Q: The target is a HAD family hydrolase from Streptomyces: MAGAKVALQAVHKHENWVATTVTGNLKPNALLKLAAFKLDPYLDTEIGGYASDDDHRPALVRVAQKRAQAKHGTAFTRTNTVIIGDSLEDVRTGLEGGAAVIGVPSGKTSSRDLKEAGADVVLQNLEDVRQLLDAITSLAA

The starting minibinder is: MKEELKALGIDFDKLPEDNKALLRVMYDDFSEEERKAFQDGVKKLVNGTEKEREEFINYLMNKVIFGGDWLFIVLKKN

Predicted starting complex, target first:
């Protein structure tokens, strides 16, 4: 996803938004990888979902939502959760887990494939930060 | 990892910590076959210009994080 780091930085600046991740990595490994690429300042890794939490990816989205609720005191559902993904599995994970989905095409997955799978918005890449922030704003109530 | 890097003329233990961290990620995420395709990139990471280094780091980040088994979530608190 071109522009992804700049996009995370922009999301991080947004006062009312929090960014996190779910991943098939164990938390220690995930933290090491984020730190190696200097992405950890732009993500709240405390509320993320990791391999030790569940092996079912949609369940990890719900884990992140529960952790975010515990930290911030509000419920997180599809109406205020947006995921950004580049595969059909990412789209399915978001829809099944309880999030709105922004799809970004990859070499393996076209914009049409993402839309047909149920992505709420498809962006060609993440280089246009304003376009991304507008999409998140439109999807998160 | 150290033996493969030594074959490229690279002493892992003498590298800056940022380089060590990136190389550890590379060896964790990529097979031996994939690492062979990145040997020139590894040399650029250690001995390249600032632009060459940045380009390889961006390539790795997109393969490991943004093109991998990671899903980014934005939560609206209000």

A: All structures and binding outcomes here are computed, and none has been checked by experiment.

Q: The first trial gives the binder tyrosine in place of Val25 and Ile57, alanine in place of Leu71 and lysine in place of Phe72. Is its predicted grip tighter?

A: Seemingly not; it is far looser, with no reliable pose. In the parent sequence, helical Val25 and Ile57 touch target Phe37, while strand residues Leu71 and Phe72 meet hydrophobic side chains including target Ile83 and Leu8. Disturbing both patches may be too much.

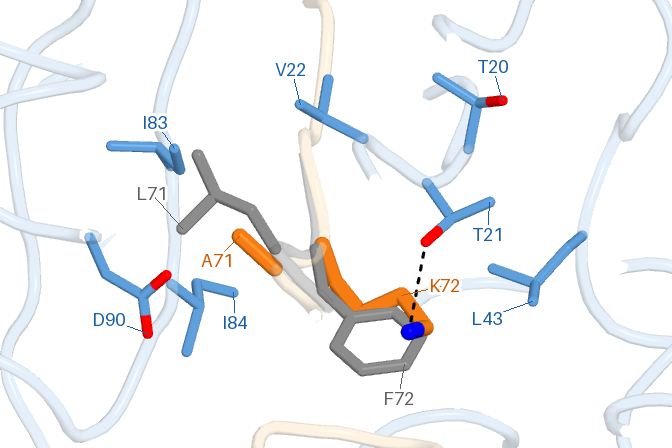
Alanine in place of Leu71 and lysine in place of Phe72 near target Val22, Leu43 and Ile83, with old side chains gray, new ones orange and the target blue. The close-ups each come from a single predicted structure, whose polar contacts are dashed; the text goes by what most predictions agree on, which may be fewer bonds.

Q: Do serine in place of Leu71, leucine in place of Phe72, methionine in place of Ile73 and isoleucine in place of Lys77 hurt predicted binding?

A: No, they help, and this becomes the parent sequence. Ser71 trades some packing for hydrogen bonds to target Arg57 and Asp90, plausibly suiting that charged spot. Leu72 packs against target Leu8 and Ile84, Met73 reaches target Ala64, and Ile77, just past the strand, adds target Phe76. The swaps share the credit.

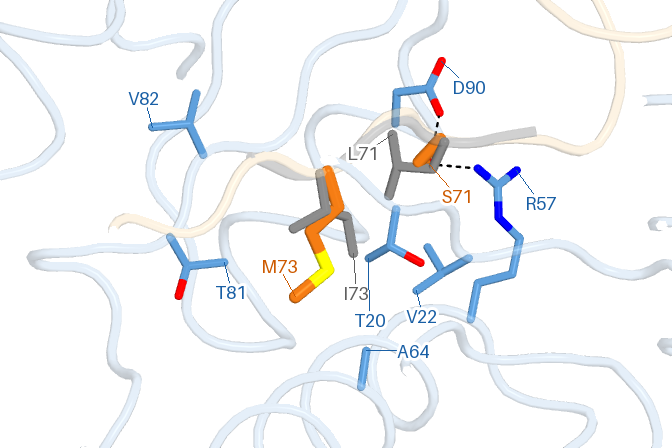
Methionine in place of Ile73 and serine in place of Leu71, with target Arg57, Ala64 and Asp90.

Q: Categorise the predicted effect of tyrosine in place of Ile57 and Asn62, with aspartate in place of Ile65.

A: Strongly affinity-reducing. None of these fourth-helix positions retains a steady contact. Ile65 lies against target Lys33, Phe37 and Leu39, a largely greasy surface that probably suits a carboxylate poorly.

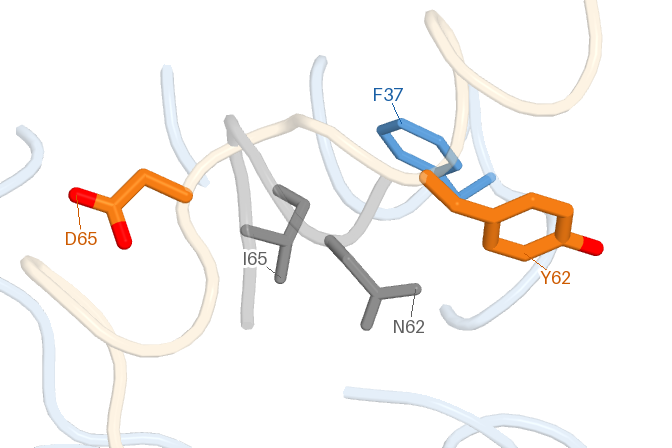
Aspartate in place of Ile65 and tyrosine in place of Asn62 with target Phe37, the old binder overlaid on the new pose.

Q: Tell me what tryptophan in place of Leu22, phenylalanine in place of Asn62, isoleucine in place of Leu72 and leucine in place of Val74 do to predicted affinity.

A: They lower it sharply. On the strand, Leu74 adds target Ala19 and Ile84, but Ile72 stops packing on Ile84. Bulky Trp22 may shift the second helix, since binder Asp18 loses its salt bridge to target Lys38 and Ala21 leaves target Ala36.

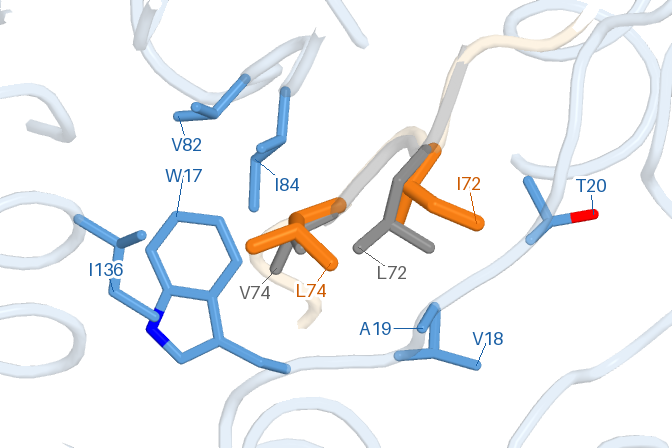
Leucine in place of Val74 and isoleucine in place of Leu72, with target Trp17, Ala19 and Ile84.

Q: With methionine in place of Ile65, aspartate in place of Phe66 and serine in place of Asn78, does the modelled binder hold on more tightly?

A: Seemingly not; its grip loosens greatly. Positions 65 and 66 give up their packing around target Leu39, and terminal Ser78 loses target Asn16. Asp66 ends up near target Asp86, where like charges probably repel.

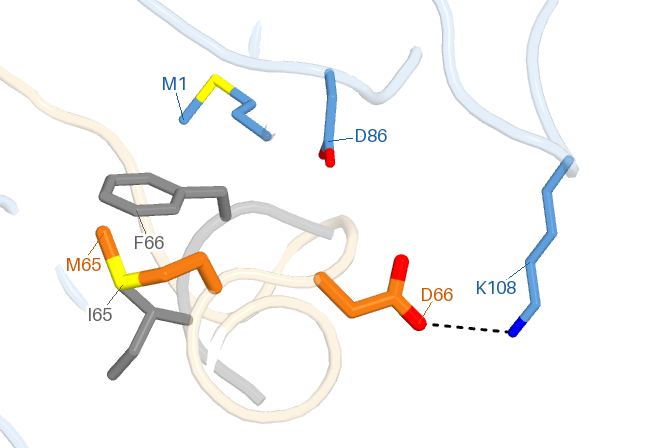
Aspartate in place of Phe66 and methionine in place of Ile65 with target Met1 and Asp86, the old binder overlaid on the new pose.

Q: Do phenylalanine in place of Asn47 and Trp70, and arginine in place of Lys76, hurt predicted binding?

A: No, they help, giving a new parent sequence. Phe70, at the strand's start, keeps tryptophan's partners, including target Thr21, Ala30 and Leu34. Arg76 behaves much like lysine, and Phe47 makes no steady target contact. Binder Ile65 gains target Leu34, so the smaller ring may let the helix settle closer.

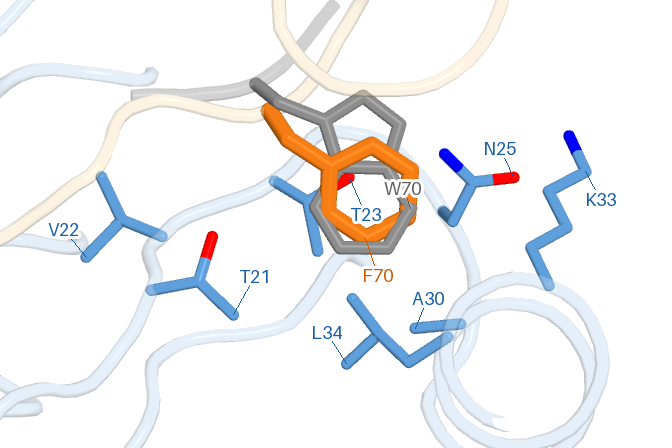
Phenylalanine in place of Trp70, with target Thr21, Ala30, Lys33 and Leu34.

Q: Categorise the predicted effect of phenylalanine in place of Leu60 and Ile65, isoleucine in place of Leu72 and valine in place of Ile77.

A: Strongly affinity-reducing. Each keeps its partners, so the contacts explain little. The larger rings may crowd target Phe37, which binder Val25 no longer touches.

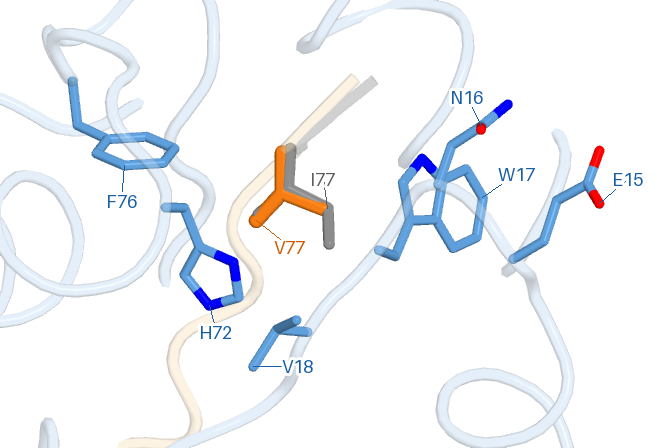
Valine in place of Ile77, with target Asn16, Val18, His72 and Phe76.

Q: Tell me what isoleucine in place of Leu22, leucine in place of Ile65, tyrosine in place of Phe70 and methionine in place of Val74 do to predicted affinity.

A: They lower it greatly. Tyr70 hydrogen-bonds to target Lys33 but leaves Ala30 and Leu34, perhaps because its hydroxyl resists burial. Leu65 loses target Phe37 and Met74 loses target Ile136, while Ile22 keeps its partners.

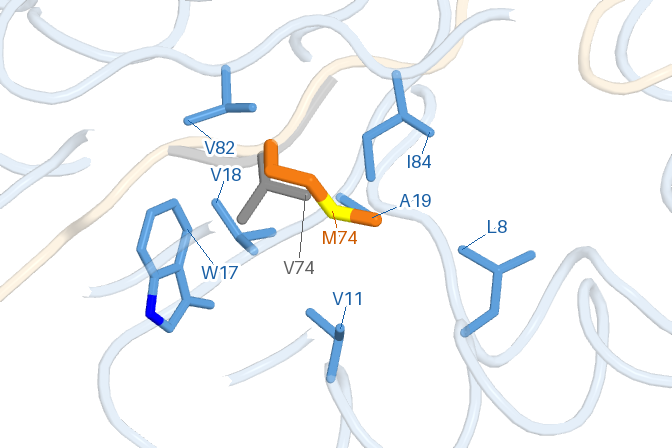
Methionine in place of Val74, with target Val11, Trp17, Ala19 and Ile84.

Q: Is the predicted grip tighter with histidine in place of Phe70 and Leu75, alanine in place of Ser71 and isoleucine in place of Val74?

A: Seemingly not; it is far looser. Polar His70 leaves target Ala30 and Leu34, and Ala71 lacks the hydroxyl that bonds to target Arg57 and Asp90. Both losses may matter. Ile74 keeps its partners, while His75 trades target Thr81 for Gln65 and Ala68.

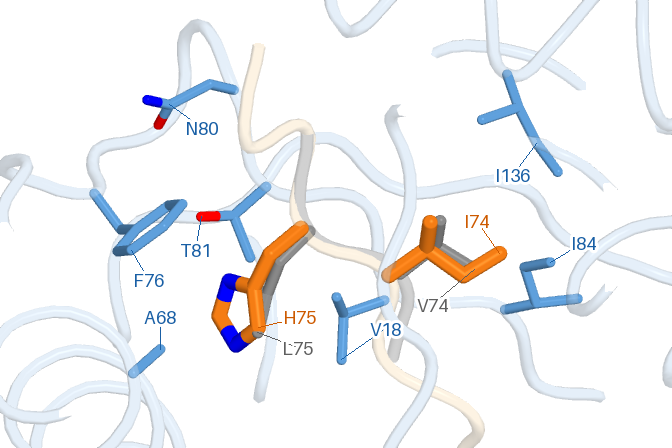
Histidine in place of Leu75 and isoleucine in place of Val74, with target Ala68, Phe76 and Ile136.

Q: Do lysine in place of Ala21 and Leu72, and phenylalanine in place of Gly67, hurt predicted binding?

A: Yes, badly. Lys72 keeps its backbone pairing but loses target Leu8, and a charge among hydrophobic side chains is probably costly. Lys21 still touches target Ala36, while Phe67, ending the fourth helix, finds no lasting partner.

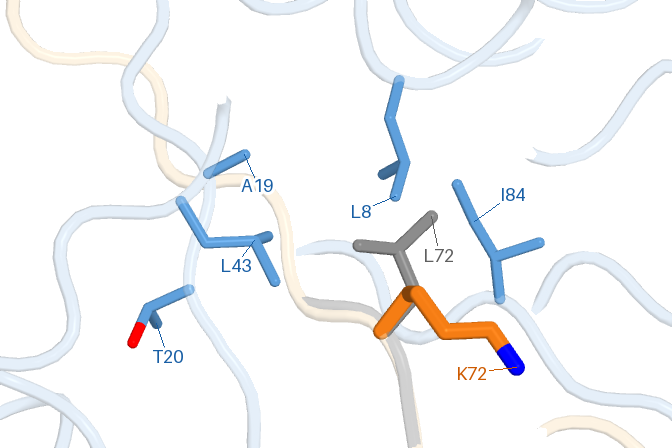
Lysine in place of Leu72, with target Leu8, Leu43 and Ile84.

Q: Categorise the predicted effect of lysine in place of Met61, leucine in place of Phe70, threonine in place of Ser71 and tyrosine in place of Leu75.

A: Strongly affinity-reducing. Thr71 preserves serine's hydrogen bonds, and Tyr75 adds bonds to the target backbone at Ile47, Ala64 and Gln65. But helical Lys61 loses target Lys5 and Leu39, and Leu70 loses target Thr21, Asn25 and Lys33. The lost packing may outweigh the gains.

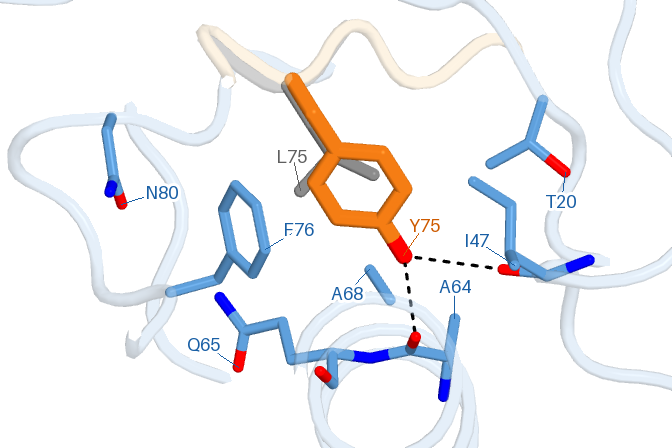
Tyrosine in place of Leu75, with target Ile47, Ala64, Gln65 and Phe76.

Q: Tell me what aspartate in place of Asn19, serine in place of Phe38, arginine in place of Lys63 and isoleucine in place of Met73 do to predicted affinity.

A: They raise it, and this becomes the parent sequence. Restored Ile73 trades target Val61, Ala64 and Thr81 for Thr21 and Val22, and its branched shape suits a strand. The other swaps sit on helices without steady target contact, but could contribute through the binder's fold.

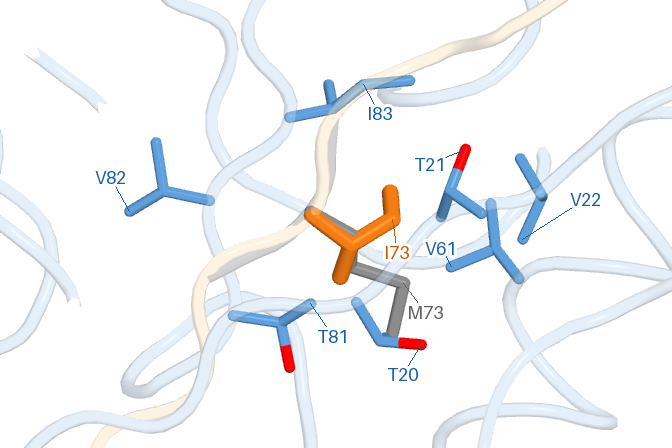
Isoleucine in place of Met73, with target Thr20, Thr21, Val22 and Ile83.

Q: Is the predicted grip tighter with glutamate in place of Asp29, phenylalanine in place of Asn62, arginine in place of Val64 and tyrosine in place of Asn78?

A: Seemingly not; it loosens greatly. Where Val64 packs on target Lys33, Arg64 brings a like charge, a plausible source of repulsion. Glu29 keeps its salt bridge to that lysine, but binder Asp28 loses its own. The new rings make only peripheral contacts.

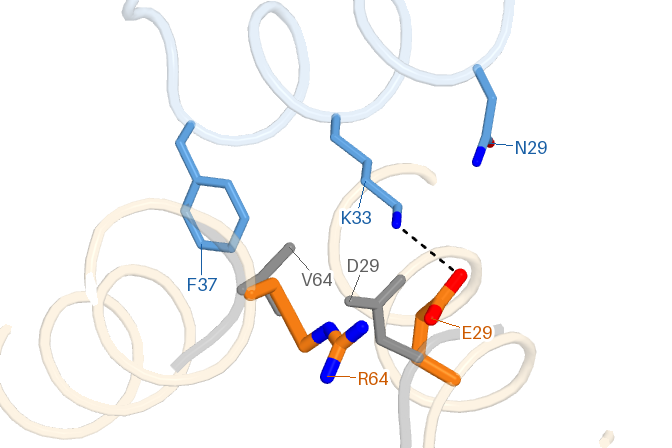
Arginine in place of Val64 and glutamate in place of Asp29, with target Lys33 and Phe37.

Q: Do lysine in place of Ala21, tryptophan in place of Phe66, methionine in place of Phe70 and phenylalanine in place of Leu75 hurt predicted binding?

A: Yes, they hurt it. Lys21 keeps target Ala36, Trp66 trades target Lys5 for Leu8, and Phe75 spreads onto target Ile47 and Ala68. Met70, however, loses target Asn25, Ala30 and Lys33, suggesting that a flexible chain fills this site less well than phenylalanine.

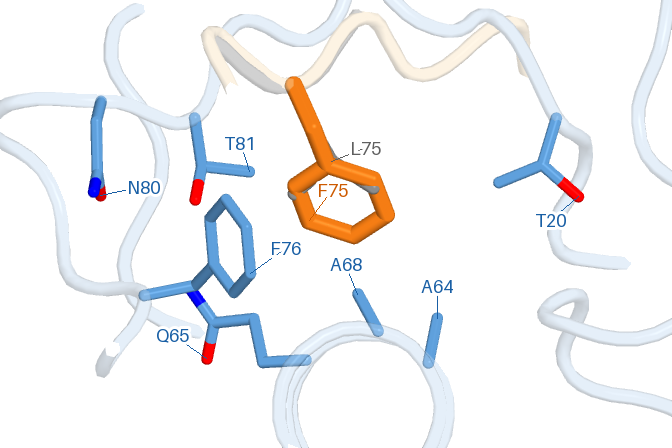
Phenylalanine in place of Leu75, with target Ala64, Gln65, Ala68 and Phe76.

Q: Categorise the predicted effect of isoleucine in place of Val25, serine in place of Asp69 and phenylalanine in place of Leu72.

A: Roughly affinity-neutral, so the parent sequence stays. Ile25 loses target Phe37, and loop residue Ser69 gives up the salt bridge to target Arg57. Phe72 reaches target Thr21 and Leu43, which may compensate.

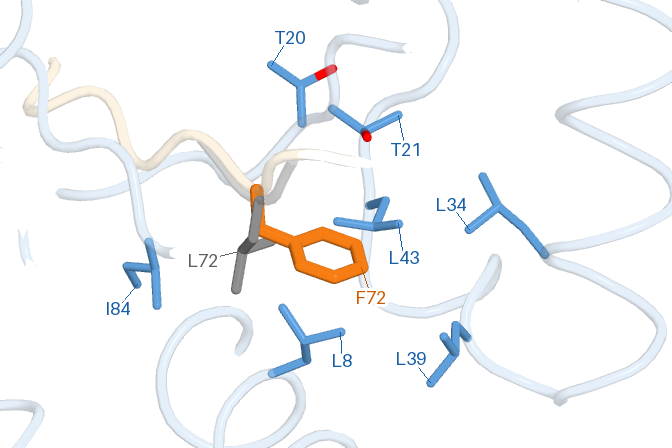
Phenylalanine in place of Leu72, with target Leu8, Thr21 and Leu43.

Q: Tell me what valine in place of Phe66, alanine in place of Leu72 and asparagine in place of Arg76 do to predicted affinity.

A: They lower it sharply. Val66 retains only target Met1, Ala72 keeps only its backbone pairing, and Asn76 loses target Ala141. The smaller side chains probably leave hydrophobic surface uncovered.

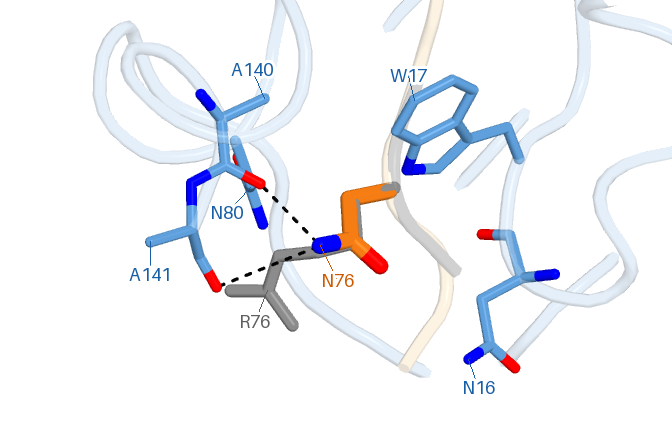
Asparagine in place of Arg76, with target Trp17, Asn80 and Ala140.

Q: Which design is best overall?

A: The twelfth trial's, predicted to bind far better than the start, with a confident interface: MKEELKALGIDFDKLPEDDKALLRVMYDDFSEEERKASQDGVKKLVFGTEKEREEFINYLMNRVIFGGDFSLIVLRIN

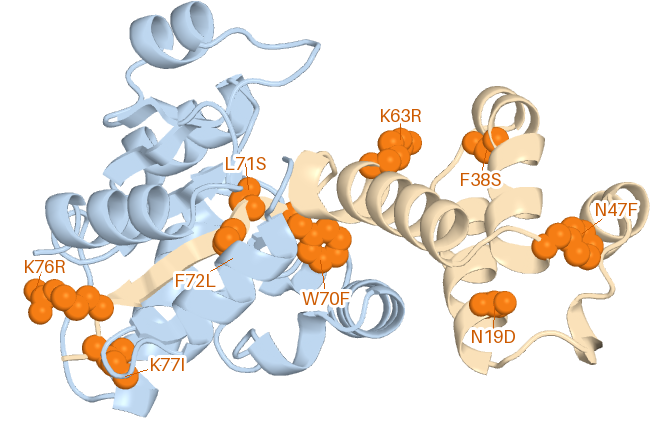
The final complex, with the target pale blue, the binder pale orange and side chains that differ from the start as orange spheres.

Q: What does this target want from a binder?

A: The predictions favor a strand, binder residues 70 to 76, whose backbone pairs with the target on both sides. They favor phenylalanine at 70, serine at 71 facing target Arg57 and Asp90, leucine or phenylalanine at 72, and isoleucine, valine and leucine at 73, 74 and 75, followed by Arg76 and Ile77.

On the helices, they favor hydrophobic binder residues Leu22, Val25, Leu60, Met61, Val64, Ile65 and Phe66 around target Phe37 and Leu39, with binder Asp18, Asp28 and Asp29 meeting target Lys38 and Lys33.

They disfavor charges at binder positions 61, 64, 65, 66 and 72, small side chains at 66 and 72, and polar or nonaromatic ones at 70. Rings at 75 add contacts yet appear only in designs predicted to bind less well. Because the swaps come in groups, each preference remains an inference.